# An antibody Fv against a clostridial DUF3006 family protein

The target, a DUF3006 family protein from Clostridia: MKIVVGEVMENVIVCESDRETLRLPRELFPRRVFPGDAADYEDGKVTMWDEEQQVEEEQVAMLFKMLM

The starting Fv, with heavy (H:) and light (L:) chains each numbered sequentially: VH: EVKLVESGGGLVKPGGSLKLSCAASGFPIAISWMSWVRQTADKRLEWVASIKLGGYQYYSGSVKGRFTISRDIARNILYLQMSSLRSEDTAMYYCARENSKTKSLDHWGQGTLVTVSS VL: DVVVTQTPLSLPVSLGDQASISCRSSEVFLEGNEDIFLEWYLQKPGQSPKLLIYKASNRFPGVPDRFSGSGSGTDFTLKISRVEAEDLGVYYCFDSTHLPFKFGGGTKLEIK

This is the structural model for those sequences.
């Protein structure tokens, strides 16, 4: 599922999904991770979105907003 | 060609406010990580604030709660709203772009001088 | 907050000398397969800073091969194999791995 990084703490990353707030172990994330970063969370594994994925997703969301 | 041009600097009293602009050309700021970096008279560089492509904002501890980074995507302009200014905010303020491949500040503007003095 | 310390603060050289500048961080830049986001910038007199080295050891396009970056953990080095007049100015390292981002205090490369 899609998550967005909220708060980066020493041992915990607080993330937001479309339904809930998640508190995930810091070690699931790369060292260079910042609030606002998007990722996929599946079966206990975090996979960070690259900039290309982030741009495409925002462009699609913006288009849907305009059409609605 | 990438170009960044800062403006809006000047002389202001302590406690005052000032809004800096950075006009960007040759790339869209909407998809770029943009930063403000300042340089004091002793030549020290200090990162001030950044805004990432998704609009998330980051601040140094020295300016958090007093400064606001923002942008006008349609006009391709980055802003820094400064409030509650202090003498230690006196510096040359640079606008800089992060290169998406290297994750480093590959283009800097010429800077705009902010002087906070009684 | 991370503390980034550069040494020396002033580095007097003769043209053609080898120069070496150290950058030390209070936070460890480890490890495994991840990139190290430490950068080097040069500010020549009257100019804005310019990128030299990204990700600790990669020369930015157009940077002469006499510049090299190395290091890991907490300790990083910029070397200039043969100093030229155009290399004079102030060098800064920059930690872009850890928020809040921090510059080193700068190293002035100057003629002795």
């Amino acid at each position: 599922m899609k998550i967005v990084v909220g708060e980066v703490m020493e041992n915990v990353i607080v993330c937001e999904s479309d339904r809930e707030t998640l508190r995930l172990p810091r070690e699931l994330f790369p060292r260079r991770v910042f609030p606002g970063d998007a990722a996929d969370y599946e079966d206990g594994k975090v996979t960070m979105w690259d900039e290309e994925q982030q741009v495409e997703e925002e462009q699609v969301a913006m288009l849907f907003k305009m059409l609605m | 060609e990438v170009k960044l041009v800062e403006s809006g600097g000047g002389l202001v009293k302590p406690g005052g406010s000032l809004k800096l602009s950075c006009a960007a050309s040759g790339f869209p700021i909407a998809i770029s990580w943009m930063s403000w970096v300042r340089q004091t008279a002793d030549k020290r560089l200090e990162w001030v604030a950044s805004i990432k492509l998704g609009g998330y904002q980051y601040y140094s501890g020295s300016v958090k709660g007093r400064f606001t980074i923002s942008r006008d995507i349609a006009r391709n302009i980055l802003y820094l709203q400064m409030s509650s200014l202090r003498s230690e905010d006196t510096a040359m303020y640079y606008c800089a772009r992060e290169n998406s491949k290297t994750k480093s500040l590959d283009h800097w503007g010429q800077g705009t001088l902010v002087t906070v003095s009684s | 907050d991370v503390v980034v310390t550069q040494t020396p603060l002033s580095l007097p050289v003769s043209l053609g000398d080898q120069a070496s500048i150290s950058c030390r961080s209070s936070e460890v830049f480890l490890e495994g397969n991840e990139d190290i986001f430490l950068e080097w910038y040069l500010q020549k007199p009257g100019q804005s800073p310019k990128l030299l080295i990204y990700k600790a050891s990669n020369r930015f396009p157009g940077v002469p091969d006499r510049f090299s970056g190395s290091g890991s953990g907490t300790d990083f080095t910029l070397k200039i194999s043969r100093v030229e007049a155009e290399d004079l100015g102030v060098y800064y390292c920059f930690d872009s791995t850890h928020l809040p981002f921090k510059f080193g205090g700068g190293t002035k490369l100057e003629i002795k």

Every structure and every effect on binding described here comes from a computational prediction, and none is measured.

## The target loop from R31 to P35

Once H:Y58R/H:S100I is introduced, the Fv becomes a weaker binder in the prediction. H:Y58 lies against target F34 and P35 and hydrogen-bonds to the P35 backbone, while H:S100 only grazes target E51. The mutant cannot be placed reliably, so its contacts are unknown, but losing the ring over a nonpolar patch is a plausible cause.

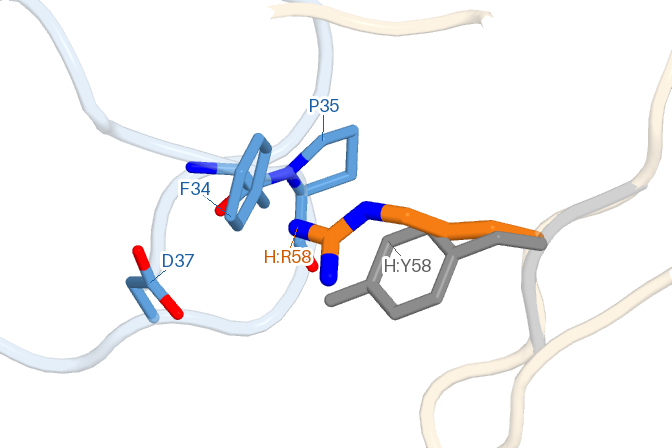
H:Y58R near target F34, P35 and D37, overlaid on the earlier pose, with the old side chain gray, the new one orange and target residues blue. These views use one predicted model apiece and draw its polar contacts as dashes; the text follows the consensus of the predictions, so the two can differ.

The predicted effect of L:T97L/L:H98R is that binding gets stronger. In CDR-L3, L:T97 only brushes the target loop, whereas leucine rests against R31 and R32, whose long aliphatic stems suit a nonpolar partner. L:H98 has no lasting contact, and its replacement puts a positive charge near target R31, so the leucine is the likelier source of the gain. This mutant becomes the working design.

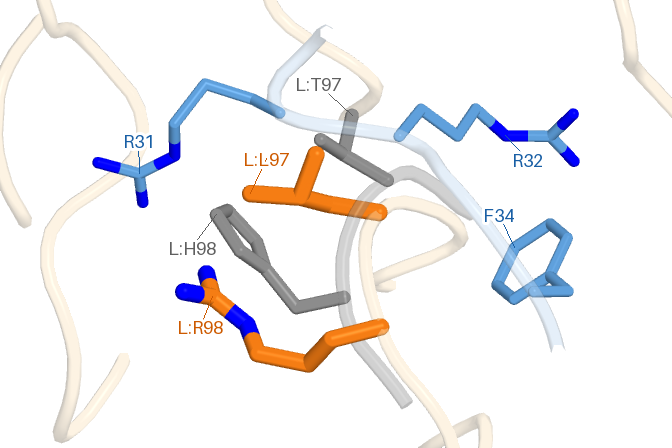
L:T97L/L:H98R with target R31, R32 and F34.

For H:Y56E/H:Y58W/L:S96L, the computed verdict is an impaired binder. The two CDR-H2 tyrosines cover target F34, P35 and G36, and L:S96 makes a backbone hydrogen bond to target R32. No dependable pose emerges for the mutant. Glutamate near target D37 may be repelled, or the larger tryptophan and leucine may not fit.

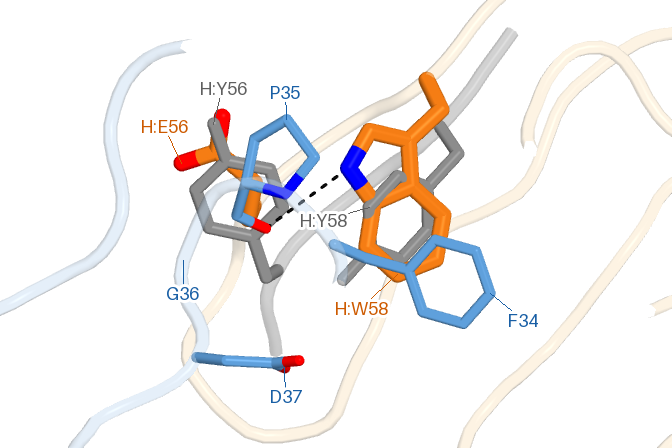
H:Y58W and H:Y56E with target F34, P35, G36 and D37.

## Residues facing F34, R32 and the acidic helix

If H:G54K/L:R98I/L:L99E is made, the Fv is expected to bind the target worse. H:G54 has a backbone hydrogen bond to target E58, and lysine instead forms a salt bridge with E57. L:I98 removes the like charge near target R31, and H:I31 reaches more of the helix. However, glutamate at L:99 nearly loses the leucine's contact with target F34, and H:K52 leaves target G36. These losses appear to outweigh the better charge pairing.

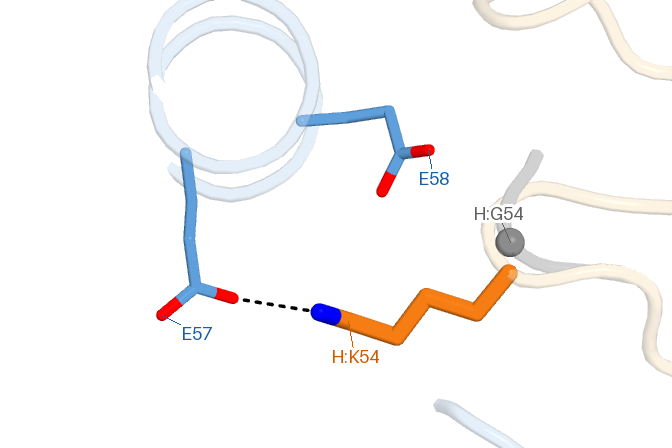
H:G54K with target E57 and E58, the earlier binder overlaid on the new pose.

If H:E98R/L:L99K is applied, predicted binding goes down. H:E98 forms a salt bridge with target R32, and L:L99 sits against target F34. The mutant's placement is uncertain, but it would set arginine against arginine and give the phenyl ring a charged neighbor, and either could be costly.

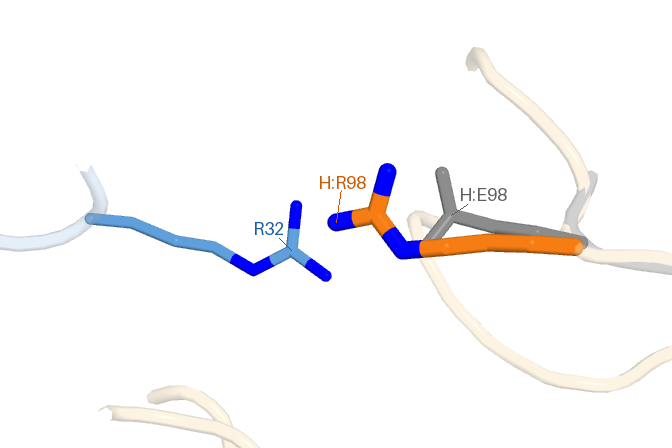
H:E98R near target R32, overlaid on the earlier pose.

The pairing of L:L30F/L:L99S with the target is modelled as unfavorable. Phenylalanine at L:30 makes fuller contact with target R31 than leucine does, but the small, polar L:S99 scarcely reaches target F34. H:K52 again parts from target G36. Weakened nonpolar contact with F34 is the probable cost.

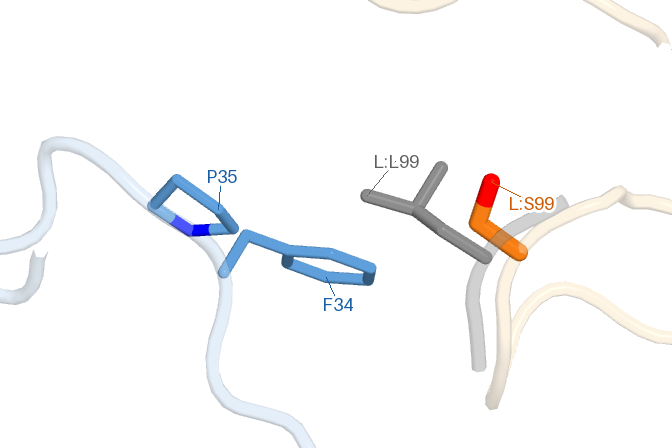
L:L99S with target F34 and P35.

Once H:G54H/L:R98Y/L:L99F is introduced, the Fv becomes a weaker predicted binder. Rings replace the glycine bonded to target E58, the arginine near R31 and the leucine against F34. Crowding is conceivable, but with no trustworthy pose the cause stays open.

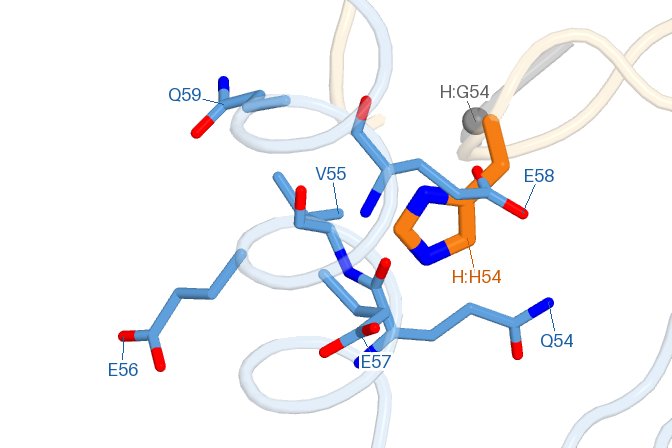
H:G54H near target Q54 to Q59, overlaid on the earlier pose.

## The charged sites at D37, R32 and E51

The predicted effect of H:K52R/L:F29H/L:F37Y is stronger binding. Arginine at H:52 keeps the salt bridge with target D37 and trades the lysine's contacts with G36 for a hydrogen bond to Q54. Its broad guanidinium group can serve both strand and helix, which may explain the gain. L:Y37 lies against target R32 as phenylalanine did, and L:29 has no stable contact before or after. Although L:E34 loses a hydrogen bond to target R31 and L:R98 nears the like-charged R26, all three mutations enter the working design.

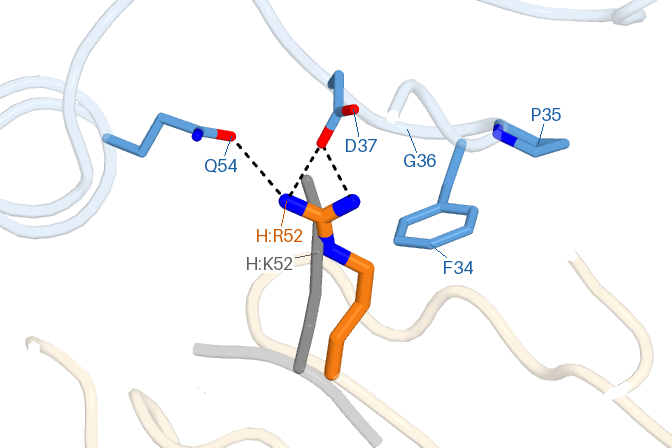
H:K52R with target F34, P35, G36, D37 and Q54.

For H:E98M/H:S100D, the computed verdict is an improved binder. Methionine gives up the salt bridge with target R32 and makes only slight contact there, while aspartate grazes target E51 as serine did. The gains lie elsewhere: H:K103 settles against R32, and L:E34 meets target P30 and recovers its bond to the R31 backbone. The salt bridge is evidently dispensable, perhaps because a neutral residue lets its neighbors fit better. The pair joins the working design.

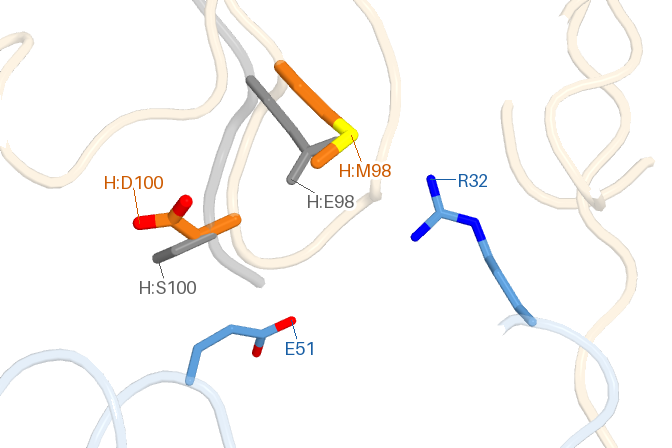
H:E98M/H:S100D with target R32 and E51.

If H:D100S/L:D35E/L:F60L is made, the Fv is expected to bind about equally well. H:100 stays at the fringe of target E51, and neither light-chain position engages the target steadily. L:E34 loses its contacts with target P30 and R31 at no clear cost. The tie suggests that methionine matters more than aspartate in the preceding gain. The working design is unchanged.

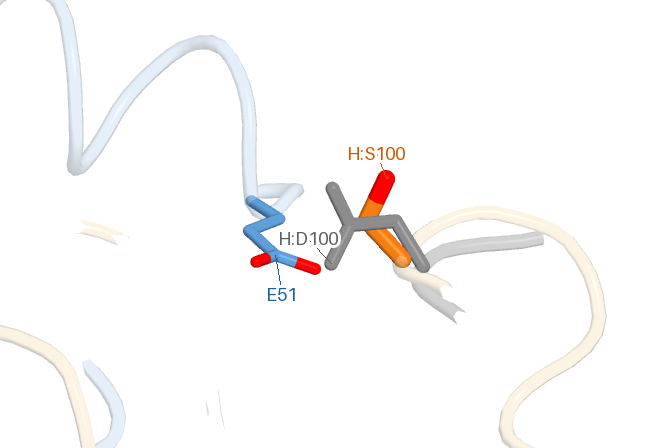
H:D100S with target E51.

## The nonpolar rim around F34

If H:L53E/H:Y58F/L:F101Y is applied, predicted binding goes down sharply. H:L53 rests on target Q54, V55 and E58, so glutamate would bring a negative charge to an acidic helix. H:Y58F removes the hydroxyl available for bonding to target P35, and L:F101Y adds one beside target F34. The mutant finds no convincing pose, and these liabilities cannot be separated.

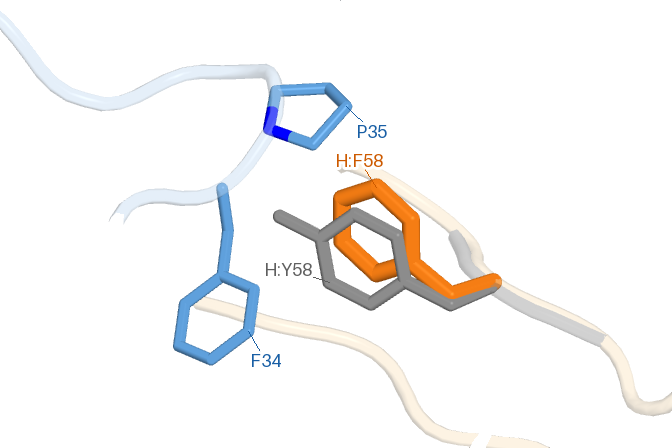
H:Y58F near target F34 and P35, overlaid on the earlier pose.

The pairing of L:E31Y/L:L97I/L:L99F with the target is modelled as unfavorable. L:31 makes no persistent contact in either form, L:F99 still meets target F34, and H:A30 gains contact with target M62. The visible loss is at L:97, where isoleucine only skims target R31 and R32. Branching closer to the backbone, like the original threonine, may keep it from matching leucine's fit.

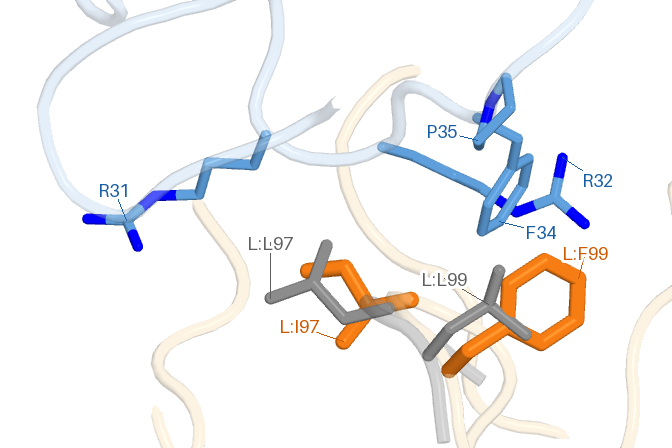
L:L97I and L:L99F with target R31, R32, F34 and P35.

Once L:L30M/L:F101T is introduced, the Fv becomes a weaker binder in the prediction. Methionine loses an already marginal contact with target R31, and threonine loses the phenylalanine's contact with target F34. Removing the ring from this nonpolar cluster probably matters more.

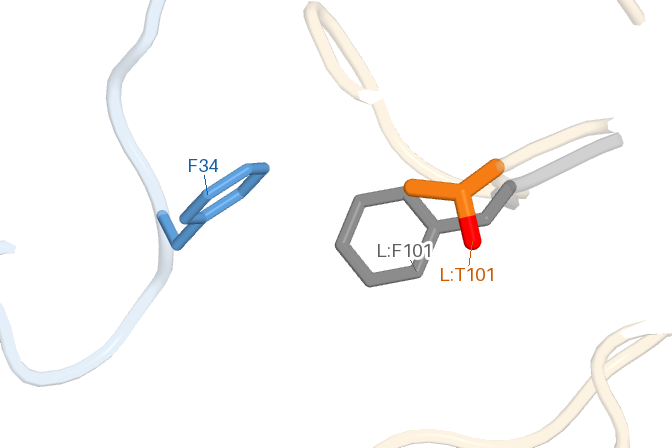
L:F101T with target F34.

## The helix from E51 to M62

The expected effect of H:I31L/H:D100S/L:L30E is that binding gets stronger. H:I31 touches only target V55, whereas leucine spans V55, E58 and Q59. H:A30 meets target M62, H:S100 sits closer against E51, and H:R52 regains a hydrogen bond to Q54 that had lapsed. L:E30 has no steady partner. Since H:D100S also appears in a neutral mutant, the leucine's wider coverage of the helix is the most plausible explanation. All three mutations pass into the working design.

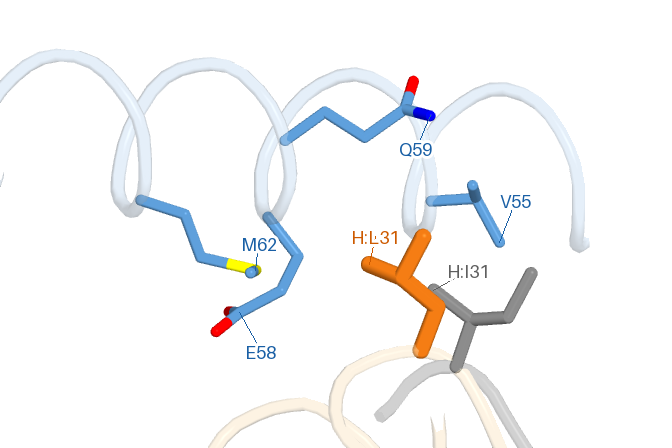
H:I31L with target V55, E58, Q59 and M62.

For H:L53Y/H:Y58V/L:H29D, the computed verdict is an impaired binder. L:D29 turns a faint contact with target R31 into a salt bridge, and H:L31 reaches target M62. But valine at H:58 keeps only its contact with target P35, losing F34 and the hydrogen bond. H:Y53 shifts from target E58 toward E51, and H:R52 abandons Q54 for P35 and G36. The new salt bridge apparently cannot offset these changes in CDR-H2.

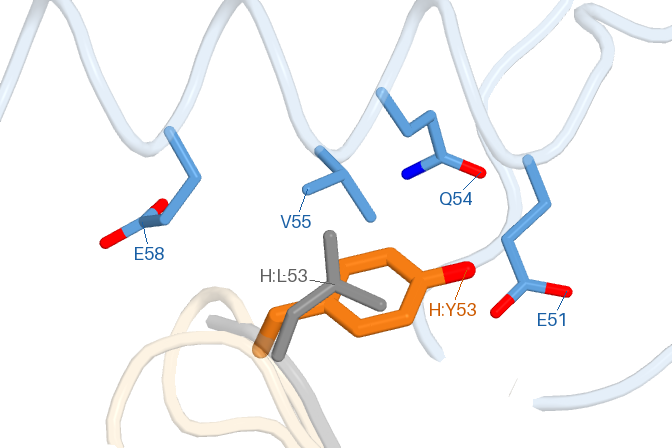
H:L53Y with target E51, Q54, V55 and E58.

## What the target asks of a binder

The best design carries H:I31L/H:K52R/H:E98M and L:F29H/L:L30E/L:F37Y/L:T97L/L:H98R. It is predicted to bind far better than the starting Fv, with moderate confidence in the modelled interface.

Its sequence: VH: EVKLVESGGGLVKPGGSLKLSCAASGFPIALSWMSWVRQTADKRLEWVASIRLGGYQYYSGSVKGRFTISRDIARNILYLQMSSLRSEDTAMYYCARMNSKTKSLDHWGQGTLVTVSS VL: DVVVTQTPLSLPVSLGDQASISCRSSEVHEEGNEDIYLEWYLQKPGQSPKLLIYKASNRFPGVPDRFSGSGSGTDFTLKISRVEAEDLGVYYCFDSLRLPFKFGGGTKLEIK

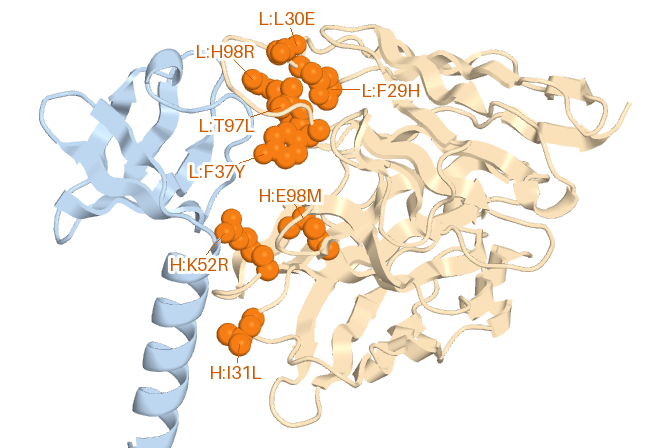
The final complex, with the target pale blue, the binder pale orange and side chains that differ from the start shown as orange spheres.

The predictions favor a nonpolar enclosure for target F34, built from H:W33, H:Y58, L:L99 and L:F101, with H:Y56 covering P35 and G36. Every mutant that alters H:Y58, L:L99 or L:F101 fares worse, although each also carries other mutations.

Along the target helix, they favor leucines at H:31 and H:53 and glycine at H:54, with H:R52 linking D37 to Q54 and H:K103 pairing with E51. Target R31 and R32 suit leucine at L:97 and an aromatic ring at L:37, while L:E27 and L:E31 form salt bridges with R31 in the final model. H:98 does well with neutral methionine.

The predictions disfavor small or charged residues around F34 and, more tentatively, an acid at H:53 or a base at H:98. Above all, they argue against gaining a salt bridge at the edge of the interface at the expense of close contact with F34.